# Mutational analysis of a nanobody designed against Lutzomyia longipalpis SL1

The target is the SL1 protein of Lutzomyia longipalpis: MNHLCFIIIALFFLVQQSLAEHPEEKCIRELARTDENCILHCTYSYYGFVDKNFRIAKKHVQKFKKILVTFDAVPKKEKKKLLEHIEACADSANADQPQTKDEKCTKINKYYRCVVDGKILPWNSYADAIIKFDKTLNV

The starting binder is a nanobody, numbered sequentially along its chain: EVQLVESGGGLVQPGGSLRLSCVGSGRNLRPAYMGWYRQAPGQEPEFLARIYRSGSTDYADSVKGRFTISRDLAKSTVYLQMDYLKPEDTAVYYCNARFLTNLEPAWGQGTQVTVSS

Predicted complex (target, then binder):
């Protein structure tokens, strides 16, 4: 095996190690001391619930819905109401036109607070589903 | 939600050791991290140590080599072993935990550590 092949294999292992890091661990390590308001955006971007440009596109809303349904965040008969609720929260968040990074992170935090409202989606039910989803991620 | 309670503080002489404990209670005790901060009067809180769910740890430079964070998942407890204590380590010590699903970390009420001869 030549020197170039060893270098490529070593770089692959280094990249693989970085990609295996849990999103909350990476987000916290990078942001907790300087930009705590932005940790949720970082985590949600990695989960696919929003993008890195703070957009909540249709595909991101569908991912969030899918994860909460897949991991049984609500009883089966409540799933339609939950899905409509998430759509409404996304529409409300997308009506904001934030300018600064702090305002954009706040938009994502408001989106979370809308979705996890204590009624249609109580915090414990949300938390249980997200914990189960997070366990399926590589690390 | 989660409640956190620190213990193990007290008065110790310079060069001494203390072990702080932080016991969590409540639902969903699977935090993304648990950590320790301290605050002296009139100052901002200072980060000391953090242990992630993976078991990885971070330390502030001011305490690296003297302080050790560890955990016992079965007891829902995080520890801070503090060795070679100095008078400048005098502060209220707080544990915290951040969960994947919360905007803000949960905080304990604090435990006083006083390093004095």
């Amino acid at each position: 095996m030549n020197h170039l092949c060893f270098i490529i294999i070593a770089l692959f292992f280094l990249v693989q190690q970085s990609l295996a890091e849990h999103p909350e661990e990476k987000c916290i390590r990078e942001l907790a001391r300087t930009d705590e308001n932005c940790i949720l955006h970082c985590t949600y971007s990695y989960y696919g619930f929003v993008d890195k440009n703070f957009r909540i596109a249709k595909k991101h809303v569908q991912k969030f819905k899918k994860i909460l349904v897949t991991f049984d965040a609500v009883p089966k008969k409540e799933k339609k109401k939950l899905l409509e609720h998430i759509e409404a929260c996304a529409d409300s968040a997308n009506a904001d036109q934030p300018q600064t990074k702090d305002e954009k992170c706040t938009k994502i935090n408001k989106y979370y607070r809308c979705v996890v409202d204590g009624k249609i989606l109580p915090w414990n039910s949300y938390a249980d589903a997200i914990i189960k989803f997070d366990k399926t991620l590589n690390v | 939600e989660v409640q956190l309670v620190e213990s193990g503080g007290g008065l110790v002489q310079p060069g001494g050791s203390l072990r702080l404990s932080c016991v969590g209670s409540g639902r969903n005790l699977r935090p993304a991290y648990m950590g320790w901060y301290r605050q002296a009067p009139g100052q901002e809180p200072e980060f000391l140590a953090r242990i992630y769910r993976s078991g990885s740890t971070d330390y502030a430079d001011s305490v690296k080599g003297r302080f050790t964070i560890s955990r016992d998942l079965a007891k829902s407890t995080v520890y801070l072993q503090m060795d070679y204590l100095k008078p400048e380590d005098t502060a209220v010590y707080y544990c915290n935990a951040r969960f994947l699903t919360n905007l803000e970390p949960a905080w304990g009420q604090g435990t006083q550590v006083t390093v004095s001869s």

Nothing here is measured in a laboratory: every structure and every effect on binding is a computed prediction.

1. The first design mutates Y to E at position 33 in CDR1, and Y to R at 52 and S to F at 54 in CDR2. Binder Y33 rests on target I28, Y52 lies against target E25 and I28, and S54 hydrogen-bonds to that E25. The variant's predicted hold on the target is much weaker. No reliable pose emerges, but replacing both rings with charged groups plausibly strips the nonpolar cover from I28. The starting design remains the incumbent.

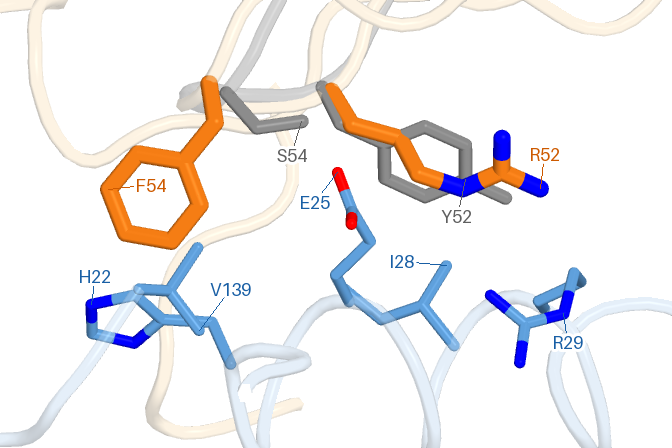
S to F at 54 and Y to R at 52, overlaid on the earlier pose near target E25, I28 and R29, with old side chains gray, new ones orange and target residues blue. These views use one predicted model apiece and draw its polar contacts as dashes; the text counts only contacts that most of the models share.

2. In CDR3, N becomes E at position 102 and L becomes V at 103. N102 touches and hydrogen-bonds to target W123, while L103 sits among target L40, N109, Y112 and R113. Predicted affinity sinks below the incumbent's, and both mutations are dropped. The pose is uncertain; valine may be too short for the leucine's site, or a charge may be unwelcome beside W123.

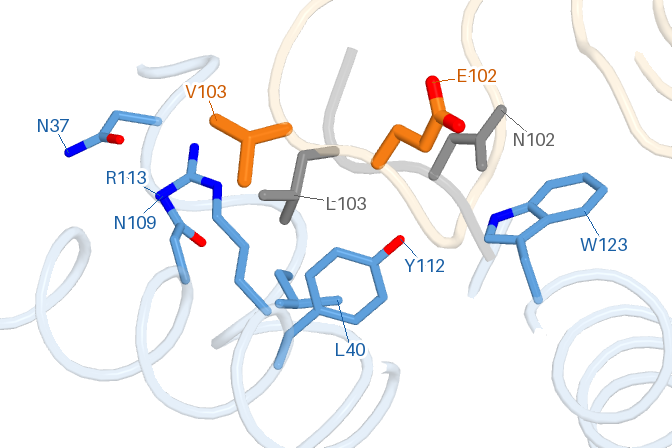
L to V at 103 and N to E at 102, with target L40, Y112, R113 and W123.

3. This design changes D to M at position 58 in CDR2, where the aspartate only grazes target R29. The prediction is that binding goes down, so D58 stays. No dependable pose is available to explain the loss, although an acid may be useful near target R29 and R33 even without close contact.

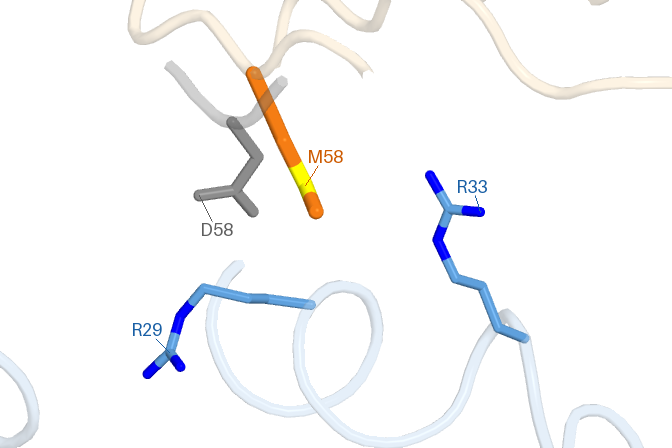
D to M at 58, with target R29 and R33.

4. The mutations are A to N at position 32 in CDR1, with Y to K at 52 and S to Y at 56 in CDR2. A32 touches target E24, Y52 covers target E25 and I28, and S56 brushes E25. This variant is predicted to bind far less tightly than the incumbent and is discarded. It cannot be placed with confidence. Losing the ring at 52 is again a possible cause, though not an isolated one.

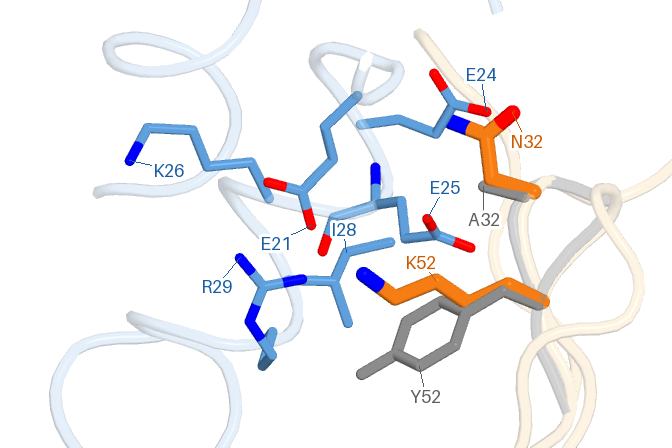
Y to K at 52 and A to N at 32, overlaid on the earlier pose near target E24, E25 and I28.

5. This design combines Y to F at position 52, L to P at 100 and N to I at 102. Y52 contacts target E25 and I28; L100, in CDR3, contacts target E24, I131 and D134; N102 hydrogen-bonds to target W123. The modelled hold on the target is stronger, and the variant becomes the incumbent. In a shifted pose, F52 also reaches target R29, P100 touches D134, and I102 spreads across target W123, Y126 and A127. Binder R27 gains a hydrogen bond to target N124 and binder Y33 meets E24 and E25, while binder T101 loses its backbone bond to target Y112 and its contact with Y126. Better nonpolar packing and a stiffer loop may both contribute.

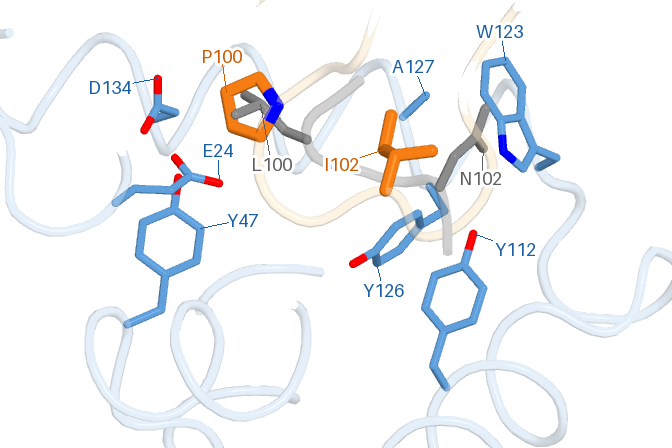
L to P at 100 and N to I at 102, with target W123, Y126, A127 and D134.

6. S becomes N at position 54, where the serine hydrogen-bonds to target E25. Computed affinity falls below the incumbent's, and serine is retained. Asparagine scarcely reaches E25, binder S56 loses its hydrogen bonds to target E25 and R29, and binder F99 leaves target I131. The longer amide probably cannot reproduce the close approach of a small hydroxyl.

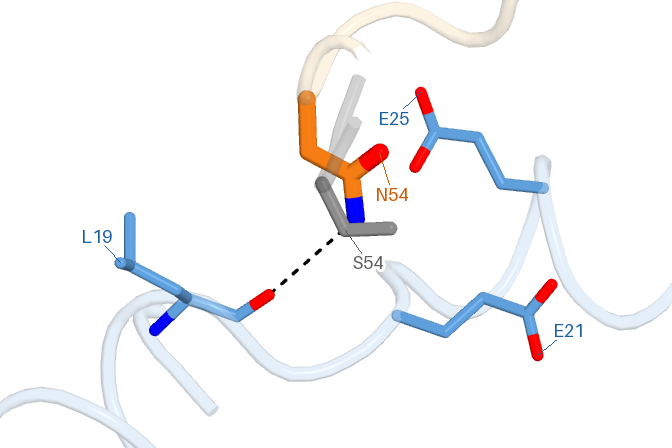
S to N at 54, with target E21 and E25.

7. The mutations are Y to F at position 33, S to M at 54 and T to A at 57. Y33 lies over target E24, E25 and I28, S54 bonds to E25, and T57 skims target R29. Predicted binding drops sharply, and none is kept. F33 preserves the ring's contacts, but M54 forms no bond to E25 and A57 has no stable partner. The same contacts of binder S56 and F99 vanish as in design 6, suggesting that position 54 accounts for part of the loss.

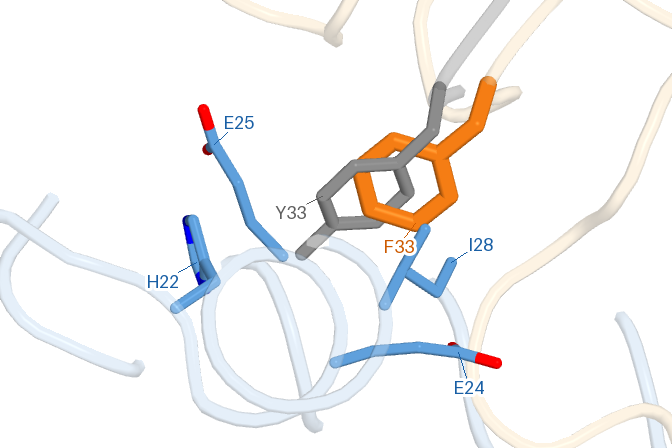
Y to F at 33, with target E24, E25 and I28.

8. T becomes S at position 101 in CDR3. In the incumbent, the threonine sits against target Y44, Y47 and I130, and its backbone hydrogen-bonds to target E24 and Y126. The variant is predicted to bind more tightly and takes over as incumbent. Serine keeps the contacts with Y44 and Y47 and the backbone bond to Y126, gives up E24 and I130, and adds a hydrogen bond to Y47. Removing the branching methyl may free the polar group to find a partner.

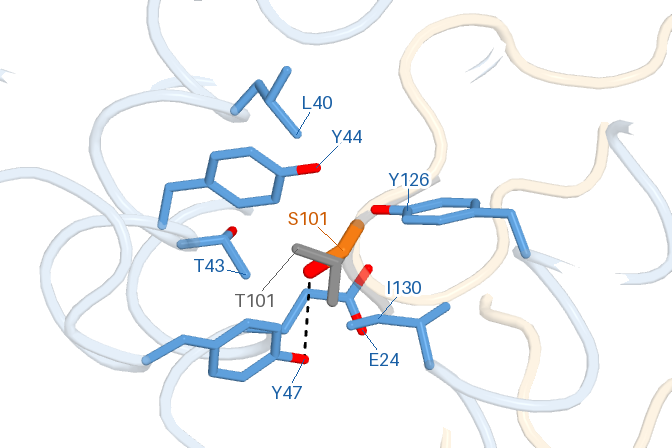
T to S at 101, with target Y44, Y47, Y126 and I130.

9. This design changes R to S at position 50 in CDR2 and P to F at 100. R50 leans on target I28, and P100 on target E24 and D134. The predicted hold is much weaker, so the incumbent stands. S50 has no lasting contact, while F100 lies against target E24, T43, Y47 and I130 in a shifted pose. New interactions include a salt bridge from binder D58 to target R29, but binder R27, P31 and S56 lose target D128, I131 and E25, respectively. The bulky ring may displace the binder, and the shortened residue 50 may add to the cost.

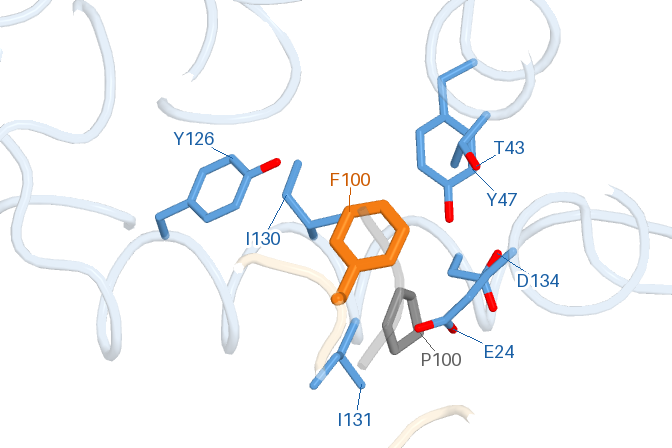
P to F at 100, with target E24, T43, Y47 and I130.

10. The mutations are Y to F at position 33, R to E at 53 and D to Y at 58. Y33 contacts target E24 and I28. In CDR2, R53 hydrogen-bonds to target H22 and forms a salt bridge with target D134, while D58 pairs with target R33. Modelled affinity sinks far below the incumbent's, and the design is set aside. No trustworthy pose results, but neither salt bridge could survive, and E53 would probably repel D134.

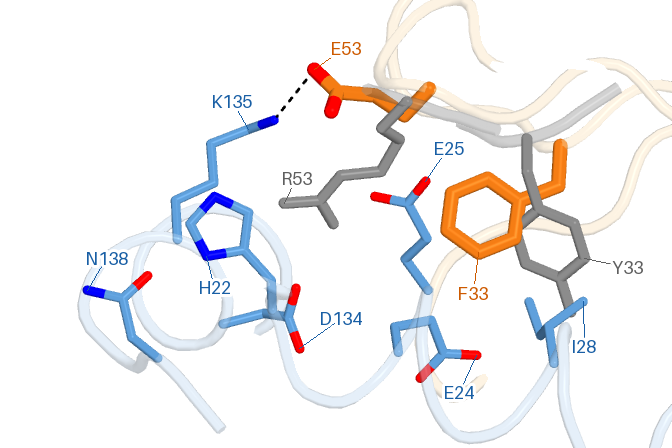
Y to F at 33 and R to E at 53, with target H22, E24, I28 and D134.

11. This design makes F to Q at position 52, R to S at 53 and S to N at 101. F52 covers target E25, I28 and R29, R53 engages target H22 and D134, and S101 hydrogen-bonds to target Y47 and Y126. Binding is predicted to go down steeply, leaving the incumbent in place. The pose is unresolved. Removing a ring and a salt bridge from CDR2 could suffice, so the result says little about N101.

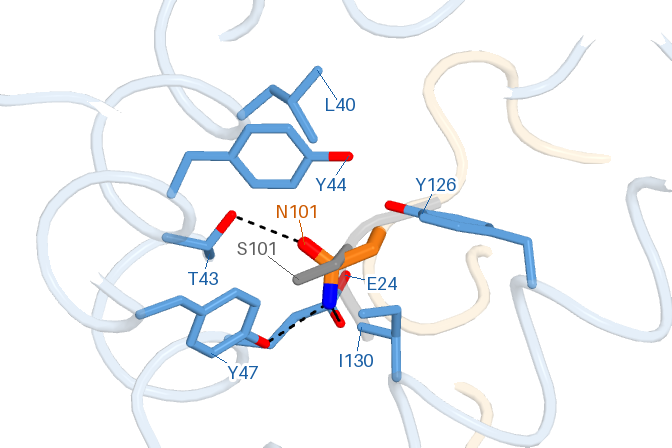
S to N at 101, with target T43, Y44, Y47 and Y126.

12. R becomes L at position 50 and L becomes I at 103. R50 touches target I28, and L103 fits among target L40, N109, Y112 and R113. The variant is expected to bind far less tightly, and neither mutation is adopted. L50 hardly meets I28, I103 loses R113, and binder F99 separates from target I131. Reach and shape appear to matter here beyond hydrophobicity, although the two effects cannot be separated.

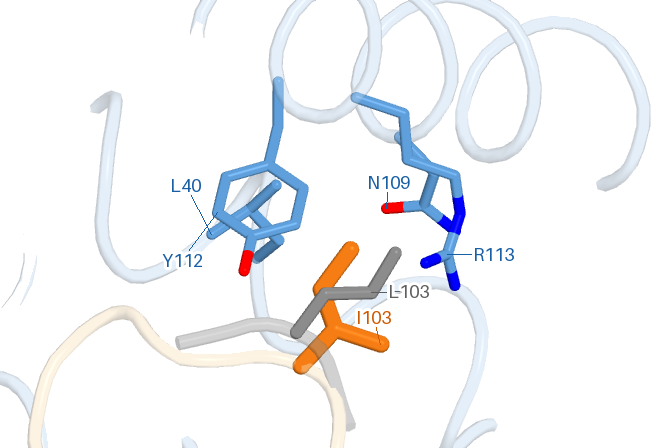
L to I at 103, with target L40, N109, Y112 and R113.

13. P reverts to L at position 100, where proline contacts target E24 and D134. The computed hold on the target is weaker, so proline stays. Leucine keeps both contacts and adds target I131, yet binder R27 loses its hydrogen bond to target N124, and binder P31 and R50 lose target I131 and I28. This isolates a benefit of proline, which probably shapes CDR3 so that the other loops can seat.

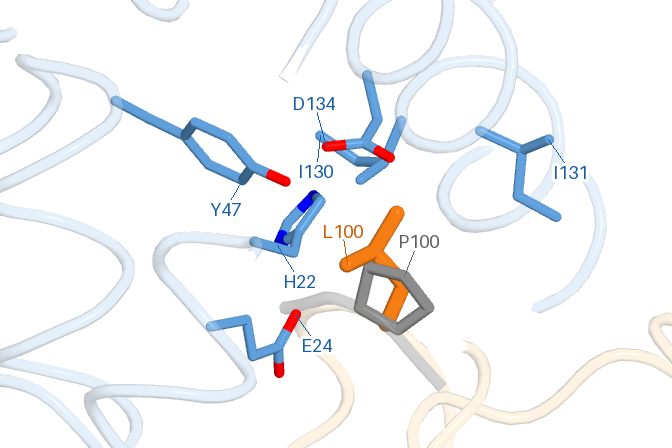
P to L at 100, with target E24, I131 and D134.

14. The mutations are D to E at position 58 and S to N at 101. D58 forms a salt bridge with target R33; S101 sits against target Y44 and Y47 and hydrogen-bonds to Y47 and target Y126. Predicted affinity rises, making this the new incumbent. E58 preserves the bridge. N101 trades the bond to Y47 for one to target T43 and adds contact with target I130, keeping its other interactions, and binder E104 gains a hydrogen bond to target W123. The amide may fill this site more fully, but either mutation could supply the gain.

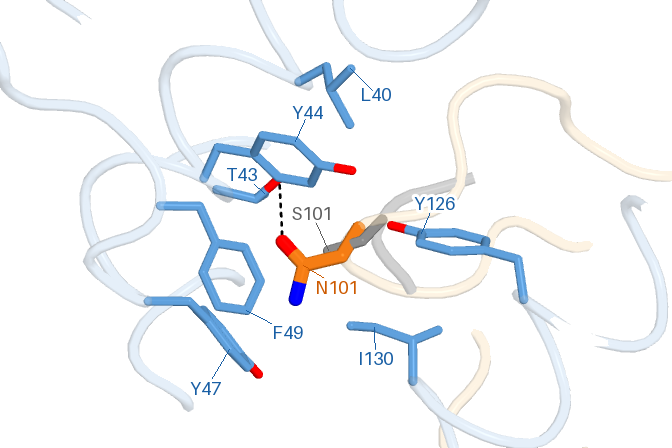
S to N at 101, with target T43, Y44, Y47, Y126 and I130.

15. F becomes S at position 52, where the ring spans target E25, I28 and R29. The prediction is that binding declines, and F52 is kept. Serine hydrogen-bonds to E25 but abandons I28 and R29. Binder R98 gains target I39 and binder E104 pairs with target R113, while binder S56, I102 and E104 lose target R29, Y126 and Y112, respectively. A polar bond apparently cannot replace the ring's broad cover, consistent with the earlier designs lacking an aromatic here.

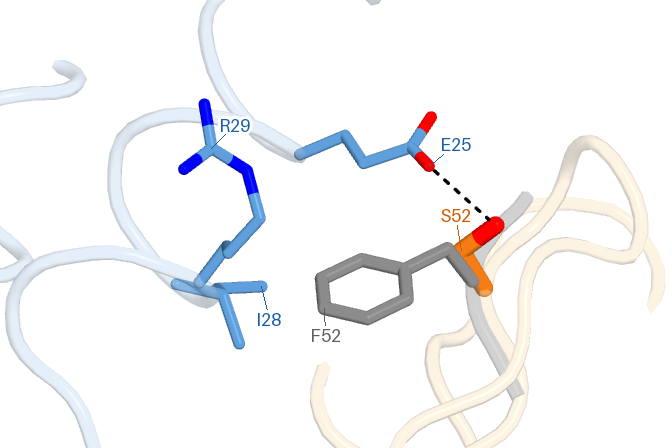
F to S at 52, with target E25, I28 and R29.

16. This design changes S to Q at position 54 and L to F at 103. S54 bonds to target E25, and L103 contacts target L40, N109, Y112 and R113. The variant is predicted to bind much less tightly than the incumbent and is not carried forward. Q54 only brushes target E25 and N138, and F103 loses L40. Binder Y33 loses its hydrogen bond to the E25 backbone, and binder S56 and F99 again release target R29 and I131. Both replacements may be too large for their sites.

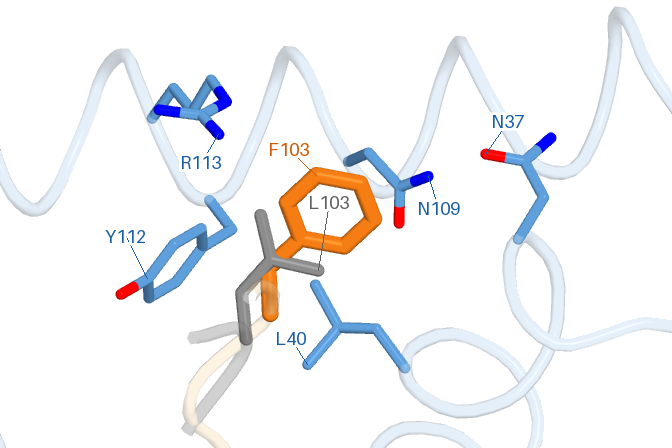
L to F at 103, with target L40, N109, Y112 and R113.

17. R becomes S at position 53 and S becomes N at 54. R53 touches target H22 and pairs with target D134, while S54 bonds to target E25. The predicted hold is far weaker, and the incumbent is unchanged. No credible pose is found. N54 is already unfavorable alone in design 6, and losing the salt bridge probably compounds the damage.

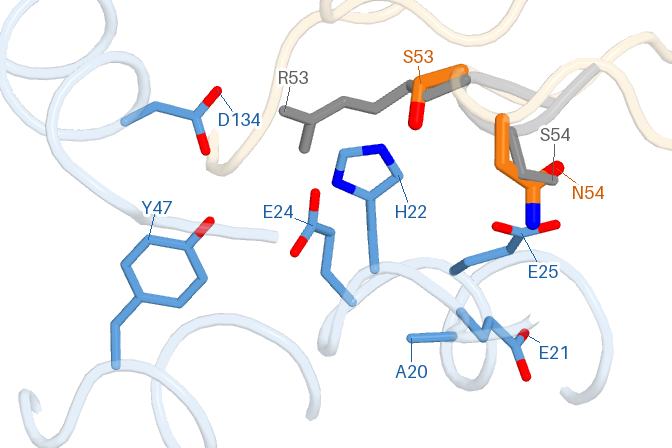
R to S at 53 and S to N at 54, overlaid on the earlier pose near target H22, E25 and D134.

The best design overall is design 14, which has a confidently modelled interface and is predicted to bind far better than the start. It carries Y to F at 52, D to E at 58, L to P at 100, T to N at 101 and N to I at 102.

Its sequence is: EVQLVESGGGLVQPGGSLRLSCVGSGRNLRPAYMGWYRQAPGQEPEFLARIFRSGSTEYADSVKGRFTISRDLAKSTVYLQMDYLKPEDTAVYYCNARFPNILEPAWGQGTQVTVSS

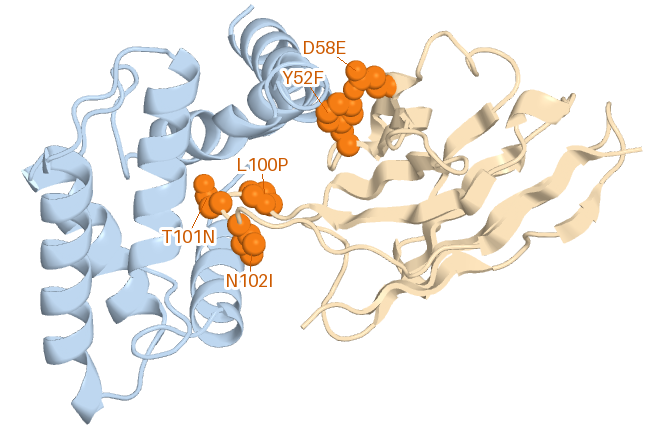
The final complex, with the target pale blue, the binder pale orange and the side chains that differ from the start as orange spheres.

Around target E25, I28 and R29, the predictions favor aromatic cover from binder Y33 and F52, supported by the long side chain of R50 and the small hydroxyls of S54 and S56. Flanking charges are complementary: binder R27, R53 and R98 face target D128, D134 and E36, and an acid at binder position 58 faces target R33.

In CDR3, they favor proline at 100 and, at 101, serine or asparagine able to hydrogen-bond to target Y47 or T43. The best design also places a nonpolar isoleucine at 102 against target W123, Y126 and A127, leucine at 103 between target L40 and Y112, and glutamate at 104 bonding to Y112 and W123.

The clearest changes to avoid, each predicted to weaken binding on its own, are serine for the ring at 52, asparagine at 54, methionine for the acid at 58 and leucine for the proline at 100. Every design that replaces binder Y33, R50, R53 or L103 also fares worse, but always alongside other mutations, so the case for preserving each of these is less direct.